User: The target is a DNA-binding protein, with this sequence: MNKKPTYEQLMTLIAEAAIDFQQAEILRNSLKRELSAMYATYFQAHGRPGNGERTRFDFEDPAYRGVVEFTQGAYSRWFDQRALTTRLKRKLRNLVERLERAQ

The starting minibinder is: PPTPEEDEEELEEVLPEMKEAFRVFMAAIFADDEEGEDDEAAQAQTLSAFMEFLKPVVRFLAIQRRRAAR

Predicted starting complex, target first:
């Protein structure tokens, strides 16, 4: 091995990964709030299927087709951002483990 | 300007502070792995721990840049 990361280089990578993760998490949570608001907006305008005591959507239920189509873009953006946030958390965890082994 | 000896002394002080702040930050992040992704209180605690981690990191990086410039 001609080149190994120093403690300083690892901590720089960790700080950068932590910033990236925090930014990703803030956006994920903002996209989830936006998605939730769009569900509420749709149901306020069109009513809820059934008795209104639903806690989860059923994407396969025809009664929910309208809200699924209304929210499809926002759902996809949130879903993709959640995946990115999970990958960044894993990257951060891996860097922490490298730092701990190097001590 | 700080001497190399003063930088080494500050580094010895900063390292345990940075490691502890990082441990607290990691604990906050991983405490909500199973739930709390949408919990605003947990999110605020994680952001606060992140900000407390950045403080010693900035000091640490400043020291290391000075040492590298010598």
């Amino acid at each position: 091995m001609n080149k190994k990361p120093t403690y300083e280089q690892l901590m720089t990578l960790i700080a950068e990964a932590a910033i990236d993760f925090q930014q990703a998490e803030i956006l994920r949570n903002s996209l989830k709030r936006e998605l939730s608001a769009m569900y509420a907006t749709y149901f306020q305008a069109h009513g809820r299927p059934g008795n209104g005591e639903r806690t989860r959507f059923d994407f396969e239920d025809p009664a929910y087709r309208g809200v699924v189509e209304f929210t499809q873009g926002a759902y996809s953006r949130w879903f993709d951002q959640r995946a990115l946030t999970t990958r960044l958390k894993r990257k951060l965890r891996n860097l922490v483990e490298r730092l701990e082994r190097a001590q | 300007p700080p001497t190399p000896e003063e930088d080494e002394e500050e580094l010895e002080e900063v390292l345990p502070e940075m490691k502890e702040a990082f441990r607290v930050f990691m604990a906050a992040i991983f405490a909500d792995d199973e739930e709390g992704e949408d919990d605003e209180a947990a999110q605020a605690q994680t952001l606060s721990a992140f900000m407390e981690f950045l403080k010693p990191v900035v000091r640490f990086l400043a020291i290391q840049r000075r040492r590298a410039a010598r």

All structures and effects on binding here are computed predictions, not measurements.

What does F25→L do in the binder?

Advisor: F25, in helix 1, rests against the target's A18. Predicted binding is about the same with leucine, so the starting design remains the running best. L25 only grazes A18, which suggests that close packing here is not essential.

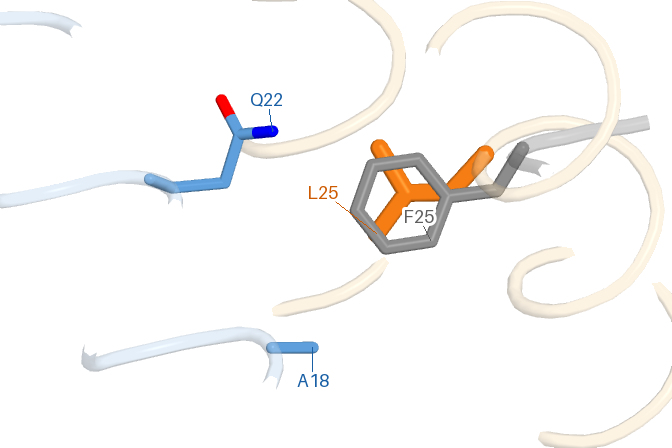
F25→L is shown with the old side chain in gray, the new one in orange and target residues A18 and Q22 in blue. The close-ups each come from a single predicted structure, whose polar contacts are dashed; some don't hold up in repeat predictions, and the text doesn't count them.

User: What about F25→Y + F50→S?

Advisor: F25 meets the target's A18, and F50, in helix 2, lies on its I19 and Q22. Predicted affinity holds roughly steady. Y25 keeps A18, while the small S50 reaches only Q22, and contacts with target K89 and E8 drop away elsewhere. The contacts don't explain why these losses cost so little.

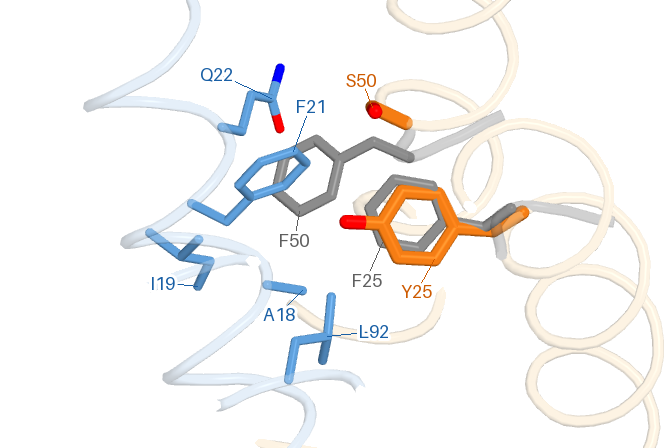
F25→Y + F50→S is shown with target A18, I19, F21, Q22 and L92.

User: And Q64→Y?

Advisor: Q64, late in helix 2, just brushes target E8. The variant ties with the running best in silico. The larger tyrosine leans on E8, but binder L15 loses target Y7, so gain and loss may cancel.

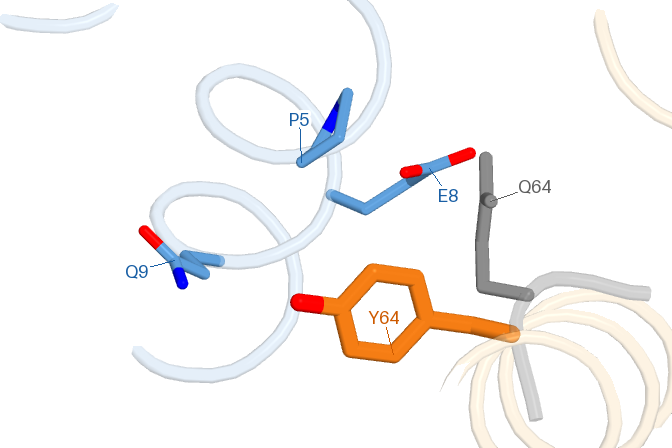
Q64→Y is shown beside target P5, E8 and Q9.

User: How does E37→H + F60→M fare?

Advisor: E37, in the binder's loop, lies against target R28 and forms a salt bridge with it, while F60 in helix 2 covers target E8 and M11. Predicted binding is weaker. The binder cannot be placed reliably, so its new contacts are unknown. Losing a charge pair, an aromatic surface or both could be responsible.

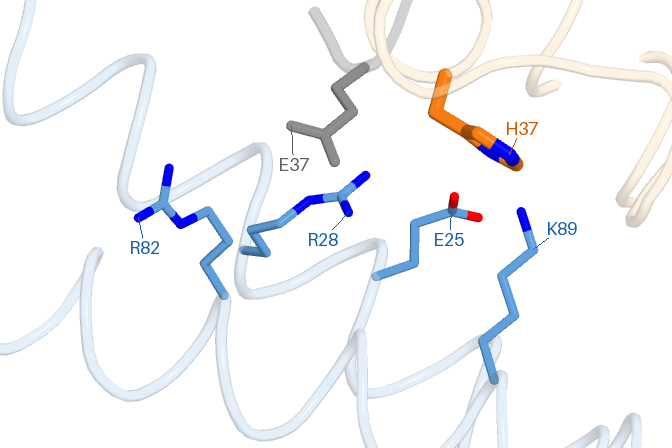
E37→H is shown with target E25, R28, R82 and K89.

User: What happens with Q64→H?

Advisor: The glutamine has only its glancing contact with target E8. Predicted affinity is essentially unchanged. Histidine skims target E8 and T12, probably too lightly to matter.

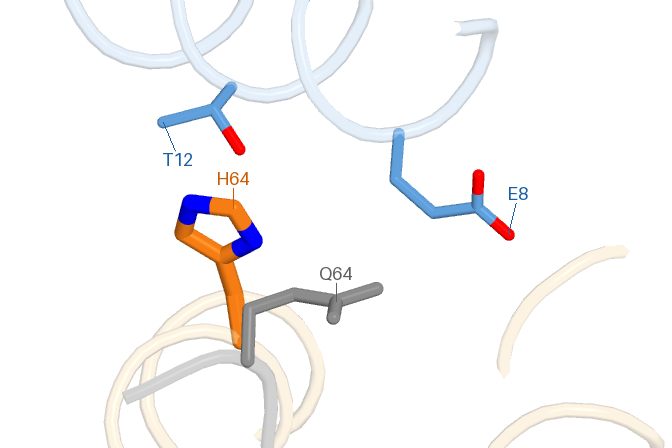
Q64→H is shown near target E8 and T12, with the old binder overlaid on the new pose.

User: And F25→H + E37→Y?

Advisor: These replace the ring on target A18 and the acid paired with target R28. The variant performs much like the running best in silico. H25 grazes target Q22, and Y37 settles against target K32. Binder F30 gains target L92, while contacts with target V96, K89 and E8 are lost. The R28 salt bridge therefore looks dispensable, at least in this combination.

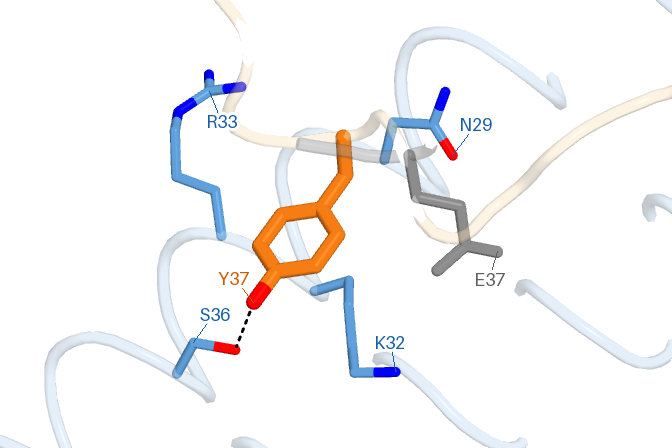
E37→Y is shown with target N29, K32, R33 and S36, with the old binder superposed on the new pose.

User: What does F22→R + F53→L do?

Advisor: F22 in helix 1 sits against the target's I14 and V96, and F53 in helix 2 against its A15. Predicted affinity decreases, and no dependable bound arrangement emerges. A charged arginine on a nonpolar patch is a plausible cause, though this round cannot separate that from the loss of the F53 ring.

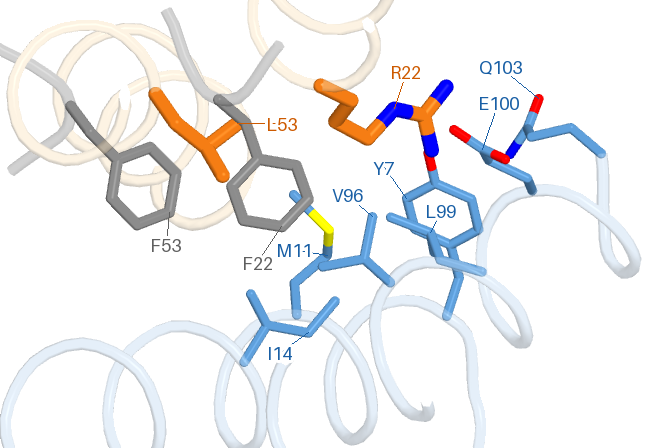
F22→R + F53→L is shown with target residues including M11, I14, V96 and L99.

User: How about I29→Y?

Advisor: I29 in helix 1 nestles against target F21 and K89, and its backbone hydrogen-bonds to K89. Tyrosine underperforms in silico, leaving the binder's placement uncertain. The likely inference is that a long ring with a polar tip fits poorly where a compact, branched hydrocarbon sat.

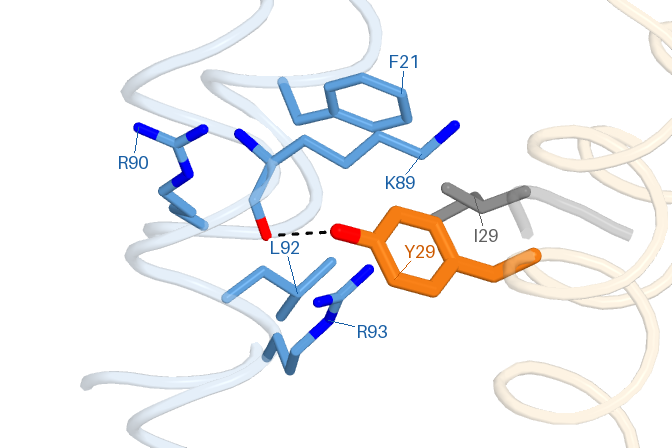
I29→Y is shown among target F21, K89, R90, L92 and R93.

User: And K19→V + F50→N?

Advisor: K19 in helix 1 hydrogen-bonds to target Q103, and F50 covers target I19 and Q22. Predicted binding stays level. V19 lightly touches target Y7 and M11, while N50 keeps Q22 and hydrogen-bonds to target E25. Packing shifts along both helices, so the new contacts may simply offset the lost ones.

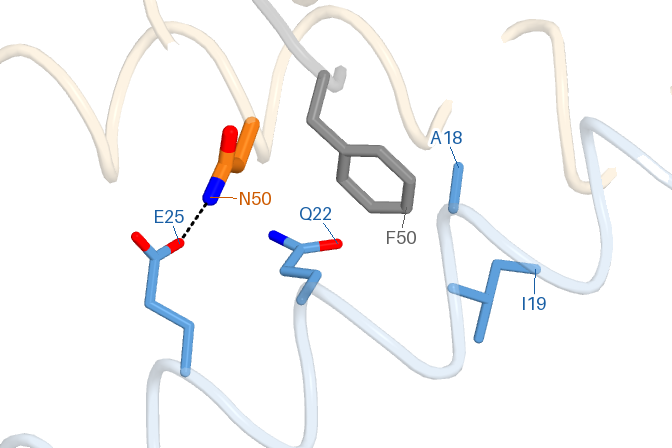
F50→N is shown with target A18, I19, Q22 and E25.

User: What comes of R67→K?

Advisor: R67, near the end of helix 2, forms a salt bridge with target E8. The change is neutral in silico. Lysine makes the same bridge, suggesting that either positive side chain serves.

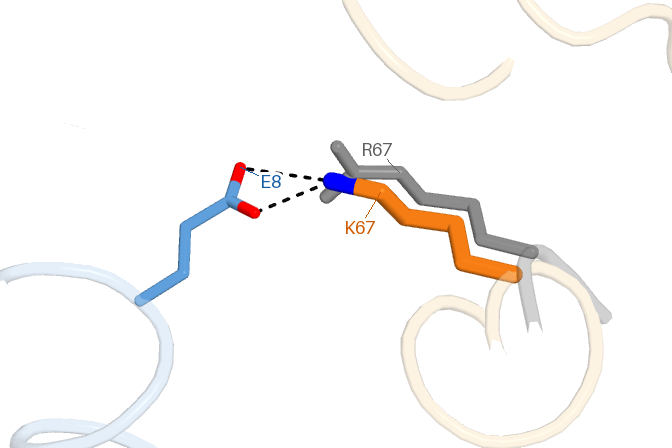
R67→K is shown with target E8, with the old binder overlaid on the new pose.

User: And L15→M?

Advisor: L15 in helix 1 touches target Y7. Predicted affinity is about the same, and the starting design is still the running best. The flexible methionine finds no lasting partner and binder R67 loses its salt bridge, but helix 1 repacks around target L92 and L99, which may compensate.

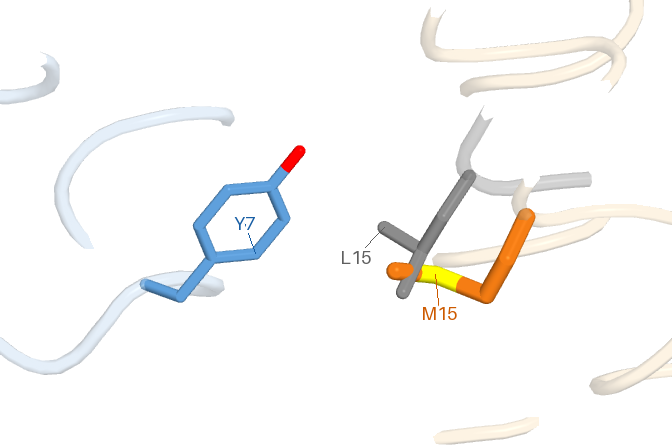
L15→M is shown beside target Y7.

User: What about F50→L + F60→L?

Advisor: F50 contacts the target's I19 and Q22, and F60 its E8 and M11. The pair leaves predicted binding much as it was. L50 lies on target A18 and Q22, and L60 keeps E8. Neither position appears to need an aromatic ring when leucine supplies nonpolar surface.

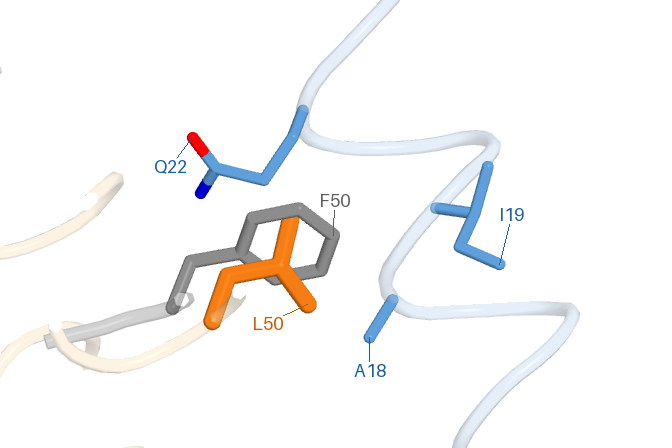
F50→L is shown with target A18, I19 and Q22.

User: How does F30→A + D32→Q fare?

Advisor: Both sit in helix 1, where F30 presses against target K89 and R93 and D32 has no stable partner. Predicted binding is much stronger, and this variant becomes the running best, with both changes carried forward.

A30 makes no persistent contact, Q32 hydrogen-bonds to target E25, and binder I29 loses its backbone hydrogen bond to K89. Swapping an acid for a neutral amide may turn repulsion from E25 into attraction, and removing the ring may relieve crowding at two long, charged side chains. Since the changes come together, neither can take the credit alone.

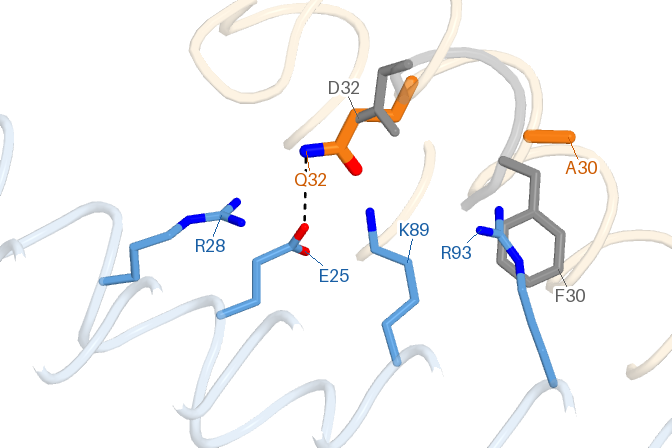
F30→A + D32→Q is shown with target E25, R28, K89 and R93.

User: On that design, what does Q64→A do?

Advisor: Q64 still scarcely reaches target E8. Alanine matches the running best in silico and is not kept. It sits against E8, and binder L61 picks up target T12. With tyrosine and histidine also neutral earlier, this position seems indifferent to size.

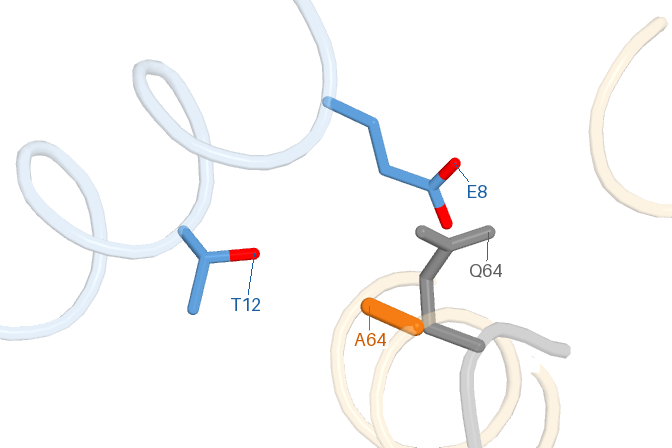
Q64→A is shown near target E8 and T12.

User: And A30→L?

Advisor: A30 has no regular contact with the target. Predicted affinity hardly moves, so alanine stays. Leucine finds no steady partner either, although contacts shift elsewhere. This suggests that the earlier gain does not require a very small residue at position 30.

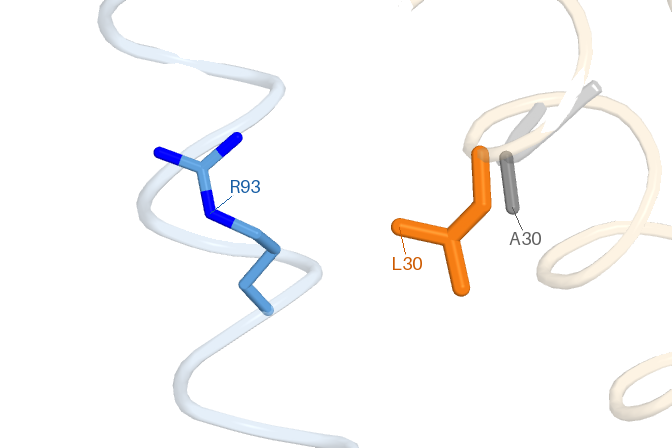
A30→L is shown beside target R93.

User: What happens with F22→L?

Advisor: In the running best, F22 lies against target I14, L92 and V96. Predicted affinity increases, and the change is carried into a new running best.

L22 keeps I14 and V96. Elsewhere, binder L15, M26 and L47 gain contacts with target M11, R93 and Q22, respectively. A smaller side chain that is still hydrophobic may let both helices settle more closely. That reading also fits the weaker prediction for the pair that put arginine here.

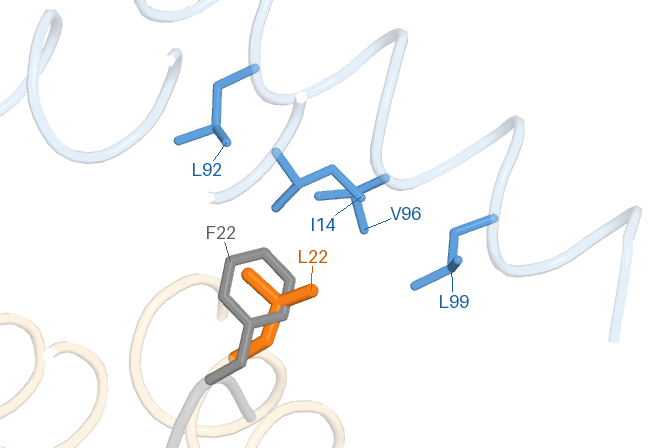
F22→L is shown among target I14, L92, V96 and L99.

User: How about A30→Q + L54→F?

Advisor: A30 now grazes target R93, and L54 in helix 2 rests on target I19. Predicted binding is comparable, so neither change is kept. Q30 hydrogen-bonds to R93, and F54 stays on I19. The added hydrogen bond may bring little because it competes with water.

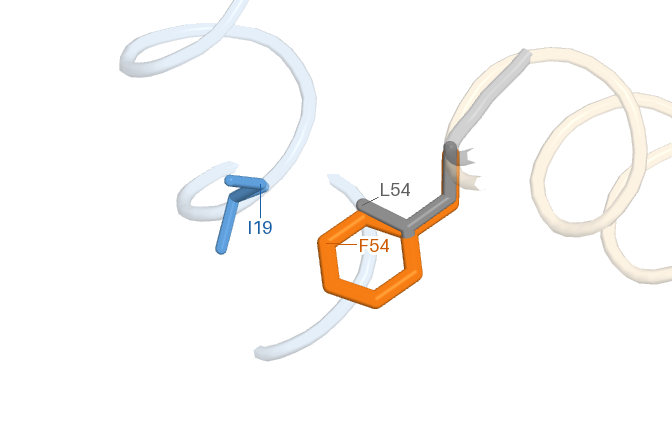
L54→F is shown with target I19.

User: And F50→W + L54→I?

Advisor: F50 spans target A18, I19 and Q22, and L54 touches I19. The variant is on a par with the running best in silico and is not adopted. Both new side chains keep the same partners. The binder gains contacts with target A15 and R28, but its F25, Q43 and L47 lose target A18, N29 and Q22, so the pair appears only to redistribute contacts.

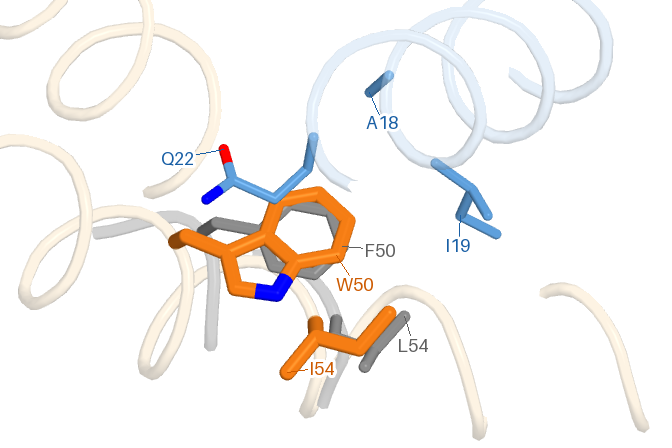
F50→W + L54→I is shown with target A18, I19 and Q22.

User: Which design is best overall?

Advisor: The design carrying F22→L + F30→A + D32→Q, which outperforms the start by a wide margin in silico. Its sequence is: PPTPEEDEEELEEVLPEMKEALRVFMAAIAAQDEEGEDDEAAQAQTLSAFMEFLKPVVRFLAIQRRRAAR

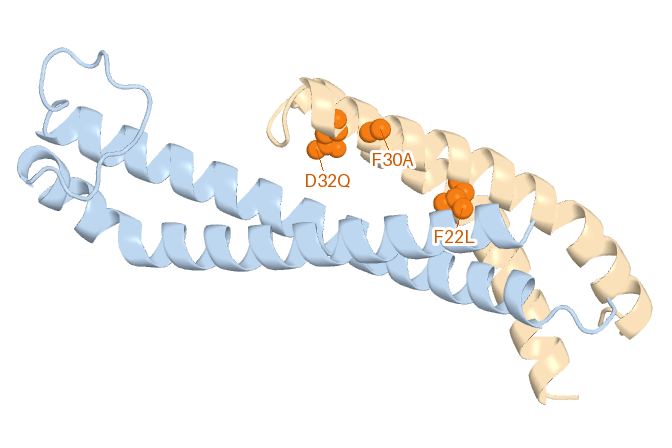
The whole final complex is shown with the target in pale blue, the binder in pale orange and the side chains that differ from the start as orange spheres.

User: What does this target want from a binder?

Advisor: The predictions favor a hydrophobic face spread over two helices. In helix 1, L22, M26 and I29 cover the target's I14, F21, L92 and V96, with leucine preferred over phenylalanine at 22 and isoleucine over tyrosine at 29. In helix 2, F50, F53, L54, V57 and F60 run along the target's M11, A15, A18, I19 and Q22.

Around that face, they favor complementary polar groups: a neutral Q32 facing target E25, together with alanine, leucine or glutamine at binder position 30. The binder's acidic D33, E37 and D38 meet the target's lysines and arginines, and either arginine or lysine at 67 pairs with target E8. Binder positions 25, 50 and 64 accept varied side chains without predicted gain.

The predictions argue against tyrosine at 29 and, with evidence only from paired changes, against F22→R + F53→L, E37→H + F60→M, and keeping F30 together with D32.